Mutating a minibinder against D,D-heptose 1,7-bisphosphate phosphatase

The target was D,D-heptose 1,7-bisphosphate phosphatase from Actinomycetes.

Target sequence: MPWSRIPDHLRLRPVPVLYLDLDGTVREGKDDPLGRFVNGPEDVRVFPAAVEMMRRWKAGGGRVIGVSNQGGIALGHVTTAQVVAAMSETQRQADSLFDRIAWCSHHPKAAGPEWARCWCRKPAPGLLIQAAVSLGAECGEYYPPHLGLMVGDRSEDMLCAHRSGLDFEWAADWRARAGEQRSAAK

Starting binder sequence: SDDEDEKELEKLYKKIMKRLEEAKEETDSDDTKILLEYVKEVIKENRKDLVIIIWKLAFAQNLPGVSEEDKKFLNDLFKQAFDLRMRQ

The predicted pose of the binder on its target:
């Protein structure tokens, strides 16, 4: 096996990564009745169950990467500054458990090809894979996809996981497991 | 067709192997040379597995000893492998 022949000092430790959609999975918008849109940091509400599940993953030695489509930027519904501020608030409410939050600003319905066409927007796997490998390089770690799990609430999340070689779990099922562990602990 | 996809993948594989060898020869980092050789060997052994290819190309372009120019070429190949994966 080629990896087994790499010198020990270069043989990076395999680490399981949890890849999380944000809107509808980790957070919701306070001012949107459906919770689908976050327009700024004042609008962020992170689900406590998501934080608990992230904490369990990190306690097991894993990494946590947020992977979000933020096509509202390309459509002119929000500014990049608003998205960045909302991501900072998301991280704060999540007890800084994200190791990385990555987003795609593109949307296929945007005016002009520079905003409509990309390699990053889910269900394309580009944003996810690039975020993972970049973090791995910074941390001196290796993130094999067979150890990873993607969690999301939309079909594009599931397809992104498939295209990336990852297992997938639906957000509602994933969050519900926080309750199972709390019940058992009593 | 399957035959046309096989030919496209073979062309892509040859470009990938050429660019990885060039990056290996150009880097001053012995560790990066070793890791680029590893990437070449994995891709050679898995030349029909686009998921493996995509992950290894992303890995290679993020190695600290790879120049900005070589990162650009490897990222373009990553996108080509990605496009082929999207058709599967």
């Amino acid at each position: 096996m080629p990896w087994s022949r790499i010198p020990d000092h270069l043989r990076l430790r395999p680490v399981p990564v949890l890849y999380l959609d944000l809107d509808g999975t980790v957070r919701e918008g306070k001012d949107d009745p459906l919770g689908r849109f976050v327009n700024g940091p004042e609008d962020v509400r992170v689900f406590p169950a998501a934080v608990e599940m992230m904490r369990r993953w990190k306690a097991g030695g894993g990494r946590v990467i947020g992977v979000s489509n933020q096509g509202g930027i390309a459509l002119g519904h929000v500014t990049t500054a608003q998205v960045v501020a909302a991501m900072s608030e998301t991280q704060r409410q999540a007890d800084s458990l994200f190791d990385r939050i990555a987003w795609c600003s593109h949307h296929p319905k945007a005016a002009g090809p520079e905003w409509a066409r990309c390699w990053c927007r889910k269900p394309a796997p580009g944003l996810l894979i690039q975020a993972a490998v970049s973090l791995g390089a910074e941390c001196g770690e290796y993130y094999p996809p067979h150890l990873g799990l993607m969690v999301g609430d939309r079909s594009e999340d599931m397809l992104c996981a498939h295209r990336s070689g990852l297992d997938f779990e639906w957000a509602a099922d994933w969050r519900a497991r926080a309750g199972e562990q709390r019940s058992a602990a009593k | 067709s399957d035959d046309e996809d096989e030919k496209e993948l073979e062309k892509l594989y040859k470009k990938i192997m050429k660019r990885l060898e060039e990056a290996k020869e150009e880097t001053d980092s012995d560790d990066t040379k070793i890791l680029l050789e590893y990437v070449k060997e994995v891709i050679k052994e898995n030349r029909k597995d686009l998921v493996i290819i995509i992950w290894k190309l992303a890995f290679a372009q993020n190695l600290p000893g790879v120049s900005e120019e070589d990162k650009k070429f490897l990222n373009d190949l990553f996108k080509q492998a990605f496009d082929l994966r999207m058709r599967q």

All structures and binding outcomes here were computed, not measured.

1. The first trial combined Tyr38→Phe and Asp83→Glu. Tyr38, on binder helix 2, lay against the target's Pro2, Trp3 and Ile6, while Asp83, on helix 4, touched target Trp119. It seemed from the prediction that this variant bound far less strongly than the starting design, which was kept. No reliable pose emerged to show whether the missing hydroxyl or the longer acid mattered.

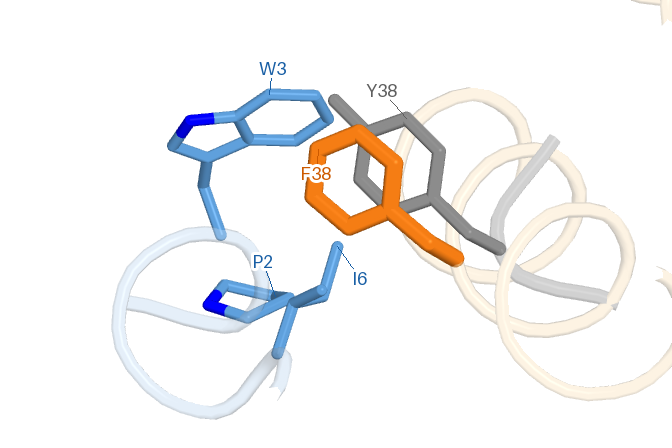
Tyr38→Phe, with the old side chain gray, the new one orange, and target Pro2, Trp3 and Ile6 blue. The close-ups each come from a single predicted structure, whose polar contacts are dashed; the description keeps to bonds found in a majority of the models.

2. Ala58→Val and Lys79→Ala changed a helix 3 contact with target Val133 and a helix 4 contact with target Trp119. The variant lost a great deal of predicted affinity and was dropped. Its placement was uncertain, though a branched valine may have crowded a spot that suited alanine.

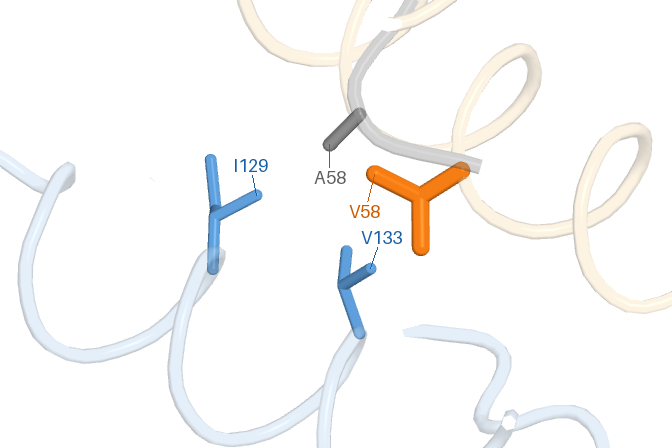
Ala58→Val beside target Ile129 and Val133.

3. Next came Val51→Met and Phe82→Tyr. Val51, on helix 3, grazed target Arg163, Ser164 and Gly165; Phe82, on helix 4, covered target Trp119, Ala124, Pro125 and Gly126. The computed outcome was a large loss of binding, so the starting design stayed. Either larger side chain might have lacked room, but there was no dependable pose to check.

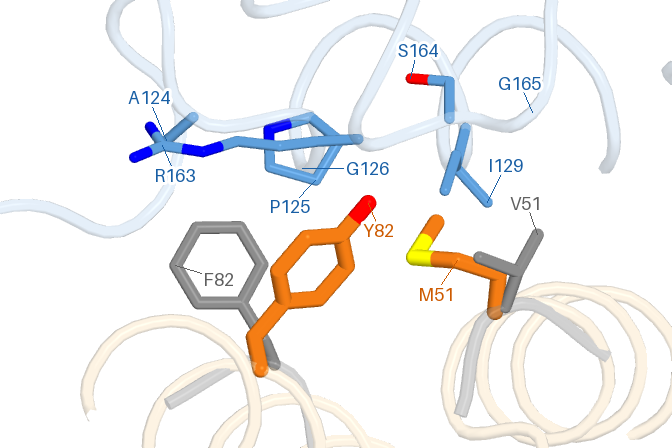
Phe82→Tyr and Val51→Met, laid onto the earlier design's pose, near target Pro125, Gly126, Arg163 and Ser164.

4. Lys56→Val and Lys79→Trp replaced lysines that brushed target Tyr142 and rested on target Trp119, respectively. In the model, the pair destabilized the complex and was set aside. Val56 grazed target Met1, Trp79 met target Trp119 and Gly126, and binder Phe59 reached target Leu12. These added contacts did not explain the decline.

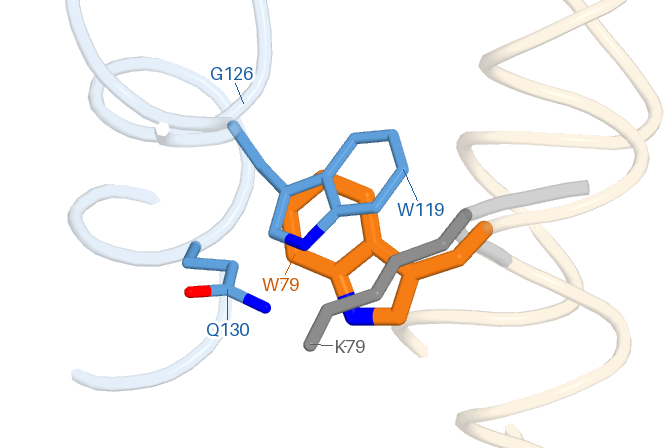
Lys79→Trp with target Trp119, Gly126 and Gln130.

5. Glu45→Val accompanied Trp55→Ile. Glu45, on helix 2, hardly reached target Pro2. Trp55, on helix 3, sat among target Leu128, Ile129, Ala132, Val133 and Pro145 and hydrogen-bonded to the backbone of Ser164. With these mutations, the binder was predicted to bind far worse, and neither was kept. No convincing pose was found, plausibly because isoleucine offered neither the indole's broad surface nor its hydrogen-bond donor.

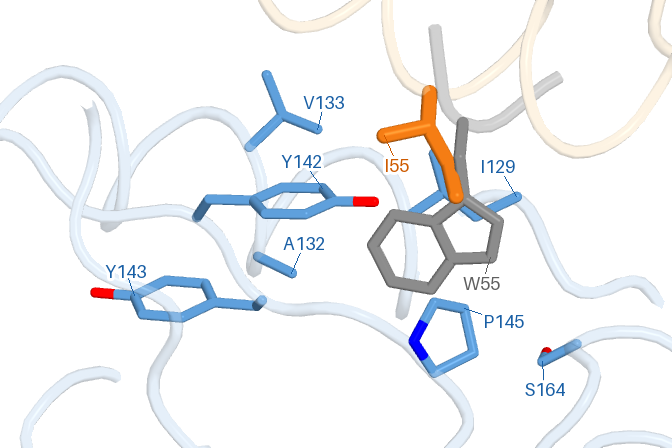
Trp55→Ile amid target Ile129, Ala132, Val133, Pro145 and Ser164.

6. Gln61→Met and Phe82→Val altered a helix 3 residue skimming target Gln130 and the ring covering target Trp119 and Ala124 through Gly126. Introducing them gave a large improvement in predicted binding, making this the best design so far. Met61 still only skimmed Gln130, Val82 rested on target Pro125, and binder Met86 gained target Pro123. A smaller residue at 82 may have let helix 4 settle better, although neither mutation was tested alone.

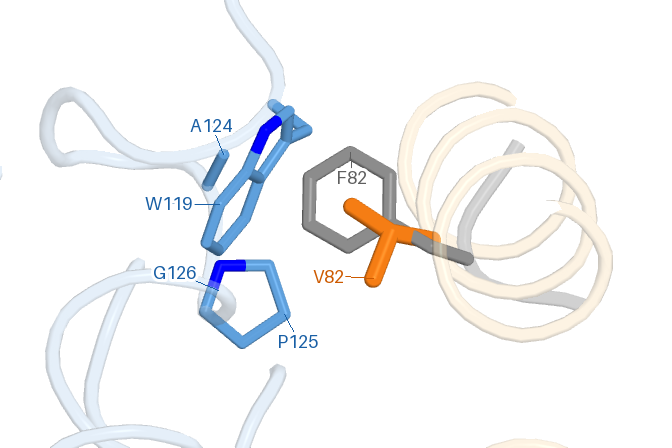
Phe82→Val beside target Trp119, Ala124, Pro125 and Gly126.

7. Phe78→His and Lys79→Glu changed helix 4 neighbours that both touched target Trp119, with Phe78 also covering target Gly126 and Gln130. The modelled variant appeared to bind less strongly than the best design so far and was dropped. Glu79 hydrogen-bonded to Trp119, but His78 only grazed Gly126 and Gln130, suggesting that a smaller, polar ring could not replace phenylalanine's packing.

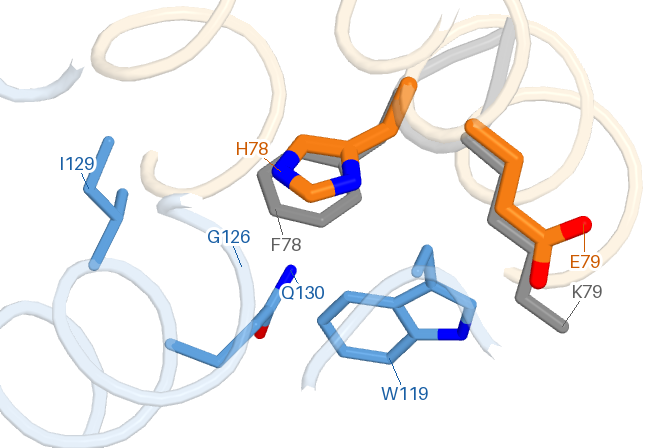
Phe78→His and Lys79→Glu with target Trp119, Gly126, Ile129 and Gln130.

8. This trial paired Tyr38→Ile with Arg85→Tyr. Tyr38 contacted target Met1, Pro2, Trp3 and Ile6; Arg85, on helix 4, hydrogen-bonded to the backbone of target His162 and Arg163. The variant lost much of its predicted affinity and was discarded. Ile38 retained only Ile6, and Tyr85 touched Arg163 without either bond. Binder Asp31 and Val82 lost packing against target His9 and Pro125, and binder Met86 lost its backbone bond to Arg163. Both ends of the interface had apparently loosened.

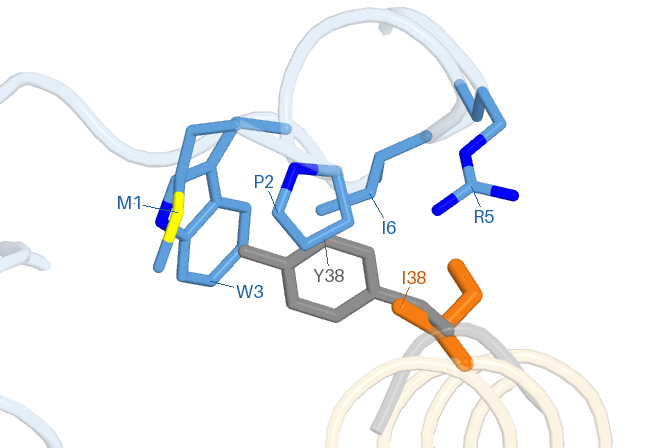
Tyr38→Ile near target Met1, Pro2, Trp3 and Ile6.

9. Ile54→Leu and Asn62→Tyr changed helix 3 residues lying against target Ile129 and Val133, respectively. Together they stabilized the predicted complex, giving a new best design so far. Leu54 kept Ile129, while Tyr62 spread over target Gln130, Val133 and Ser134 and hydrogen-bonded to Gln130. Binder Phe78 gained Ile129, and Val82 drew away from target Pro125. Tyrosine's ring and hydroxyl probably suited this partly polar patch, though leucine may have contributed.

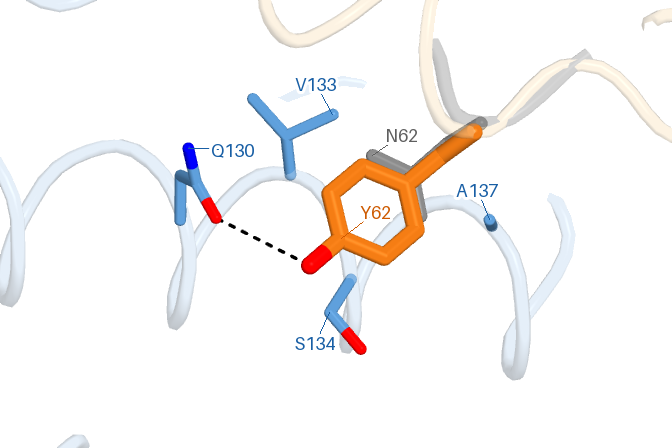
Asn62→Tyr with target Gln130, Val133, Ser134 and Ala137.

10. Ile34→Leu, at a helix 2 contact with target Pro7 and Leu10, was combined with Lys79→Trp, beside target Trp119. With both made, the binder was expected to bind about equally well, so the best design so far stood. Leu34 kept the same partners, and Trp79 added target Arg117 and Cys118. Extra contact at 79 apparently offered little.

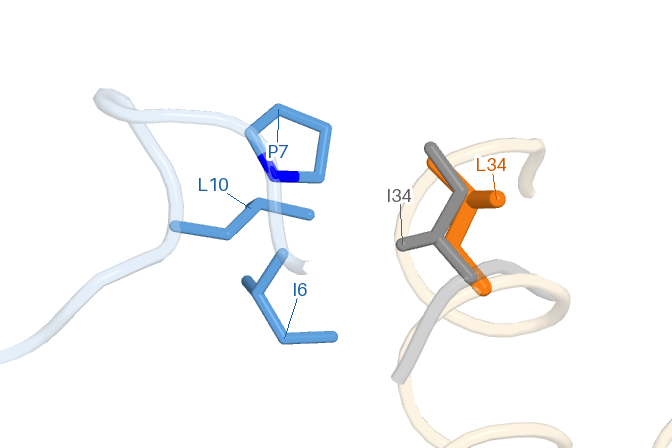
Ile34→Leu beside target Ile6, Pro7 and Leu10.

11. Tyr62→Lys and Val82→Ile replaced the ring bonded to target Gln130 and a valine just brushing target Trp119 and Ala124 through Gly126. The predicted outcome was no real change in binding, and neither was adopted. Lys62 kept target Val133 and Ser134 but lost Gln130. Ile82 met Trp119 and Pro125; binder Lys79 and Asp83 gained hydrogen bonds to Trp119, while Phe78 left it. Gains and losses may have cancelled.

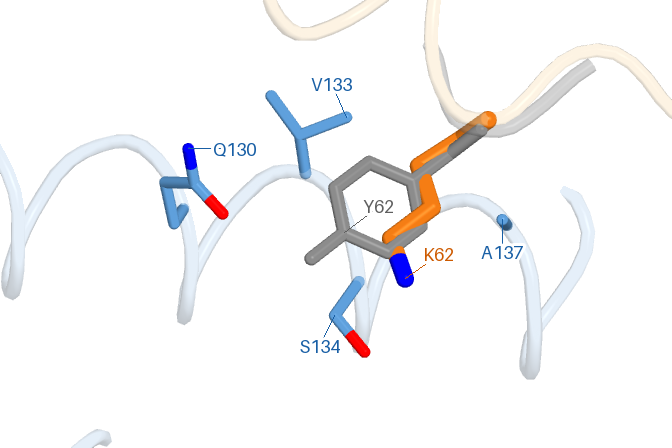
Tyr62→Lys with target Gln130, Val133, Ser134 and Ala137.

12. Tyr38→Ile returned alongside Met86→Trp. Tyr38 covered target Pro2, Trp3 and Ile6; Met86, on helix 4, touched target Pro123, Ala124 and Arg163. Introducing them brought a steep decline in predicted binding, and both were rejected. The binder shifted, with Ile38 on target Trp3, Ser4 and Ile6 and Trp86 on target Pro125 and Arg163. Despite new contacts elsewhere, binder Asp31 lost its hold on target His9 and Leu10, and Ile34 left target Pro7. Either change in shape could have unseated helix 2.

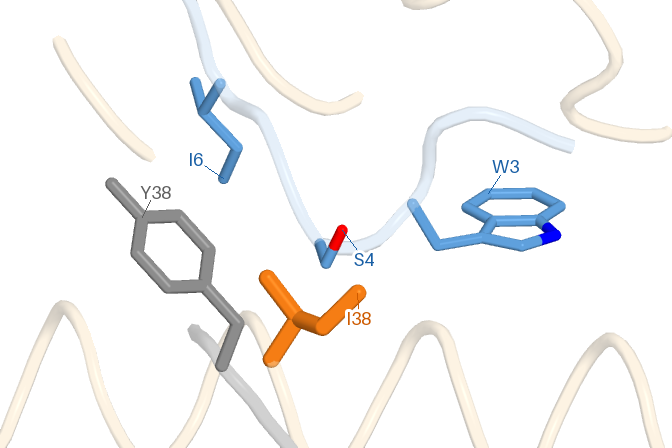
Tyr38→Ile, with the old binder laid onto the new pose, near target Trp3, Ser4 and Ile6.

13. Asn75→Ser and Lys79→Gly shortened helix 4 residues that hydrogen-bonded to target Gln130 and leaned on target Trp119, respectively. In the prediction, the variant seemed to bind about as strongly as the best design so far, which was retained. Both new residues merely brushed Trp119, suggesting that the old contacts were dispensable.

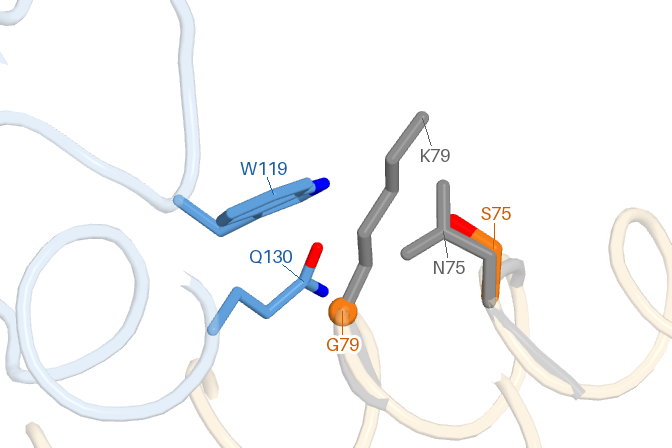
Asn75→Ser and Lys79→Gly with target Trp119 and Gln130.

14. Leu35→Phe and Phe59→Leu changed a helix 2 contact with target Leu10 and a faint helix 3 contact with target Val133. The variant roughly kept its predicted affinity and was not carried forward. Phe35 added target Ile6 and Leu59 stayed marginal, while binder Asp31 and Glu41 lost hydrogen bonds to target His9 and Met1. The extra packing perhaps offset those losses.

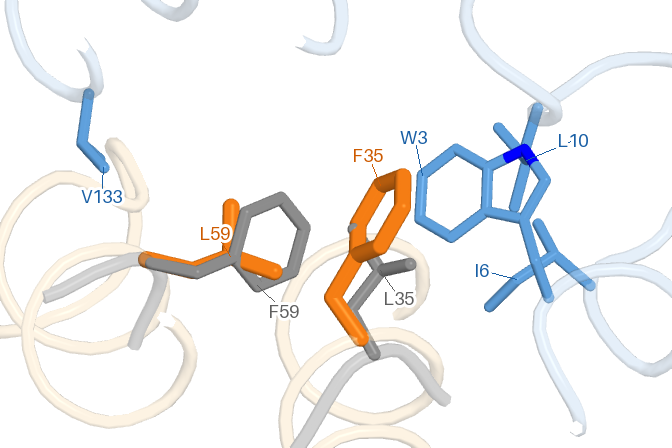
Leu35→Phe and Phe59→Leu with target Trp3, Ile6, Leu10 and Val133.

15. Leu35→Ile and Leu54→Phe replaced leucines resting on target Leu10 and Ile129, respectively. The pair destabilized the modelled complex and was dropped. Ile35 added target Trp3 and Ile6, and Phe54 added target Pro125. Amid other gains, binder Glu41 lost its bond to target Met1, and Tyr62 its packing against target Gln130. Bulk at 54 or branching at 35 may have disturbed the fit.

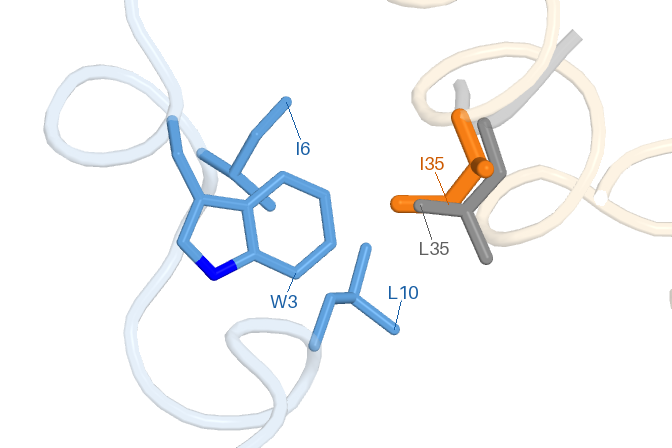
Leu35→Ile beside target Trp3, Ile6 and Leu10.

16. Glu41→Ile and Trp55→Pro replaced the helix 2 residue bonded to target Met1's backbone and the indole lodged between target Ile129, Pro145 and their neighbours. With these mutations, the binder was predicted to bind far worse, and neither was kept. It could not be placed reliably. Proline probably left the hydrophobic site unfilled and may have distorted helix 3, though the share of Glu41→Ile remained unknown.

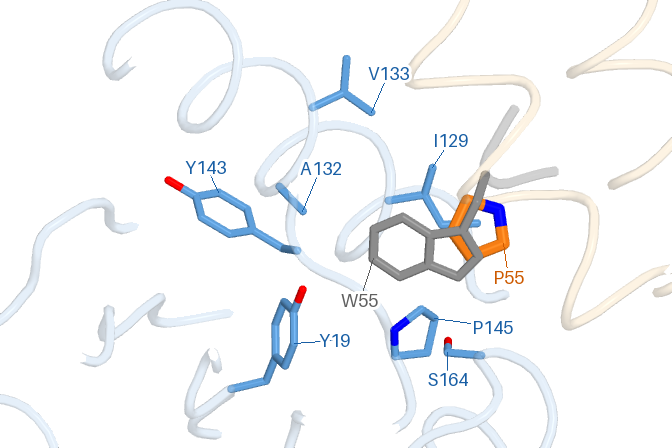
Trp55→Pro amid target Ile129, Ala132, Val133, Pro145 and Ser164.

17. Val51→Ile and Lys79→Glu changed residues touching target Gly165 and Trp119, respectively. The computed outcome was essentially unchanged binding, so the best design so far remained. Both kept their partners, and Glu79 added a hydrogen bond to Trp119. That glutamate was tolerated here pointed to Phe78→His as the likelier liability in trial 7.

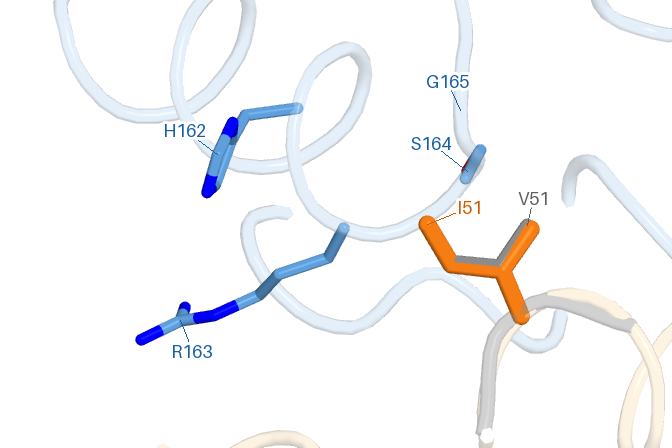
Val51→Ile near target His162, Arg163, Ser164 and Gly165.

The overall best design came from trial 9. It carried Ile54→Leu, Gln61→Met, Asn62→Tyr and Phe82→Val, and was predicted, with a confident interface, to bind far better than the start.

Final binder sequence: SDDEDEKELEKLYKKIMKRLEEAKEETDSDDTKILLEYVKEVIKENRKDLVIILWKLAFAMYLPGVSEEDKKFLNDLFKQAVDLRMRQ

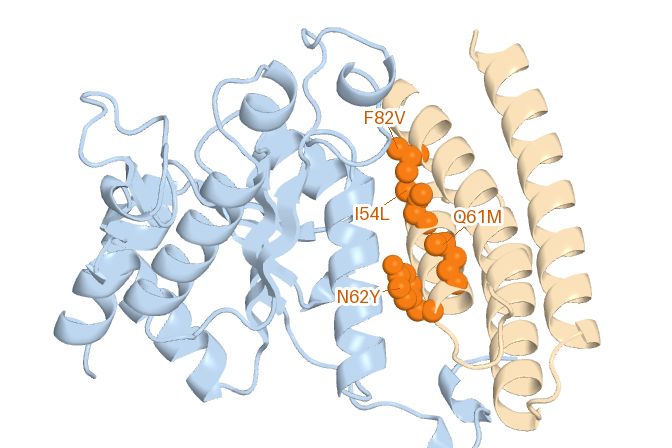
The whole final complex, with the target pale blue, the binder pale orange, and side chains that differ from the start as orange spheres.

The predictions favored a hydrophobic centre against the target helix bearing Ile129 and Val133. On the binder, that meant tryptophan at 55 for broad packing and a hydrogen bond to the target backbone, leucine at 54, a small alanine at 58 and phenylalanine at 78. Tyrosine at 62 suited the more polar patch around target Gln130, and position 82 fared best with an aliphatic side chain, in designs that also carried Met61. At the flanks, the predictions favored binder Tyr38 on the target's N-terminal segment, supported by Asp31 and nonpolar residues at 34 and 35, and binder Arg85 and Met86 around target Arg163. Binder positions 75 and 79 appeared permissive.

The predictions disfavored variants that removed binder Trp55 or Tyr38, replaced Phe78, Arg85 or Met86, enlarged Ala58, or placed aromatic rings at 54 or 82. Because mutations always came in pairs, each of these assignments remained an inference. Additional contacts alone did not reliably improve predicted binding, particularly when established ones were lost in exchange.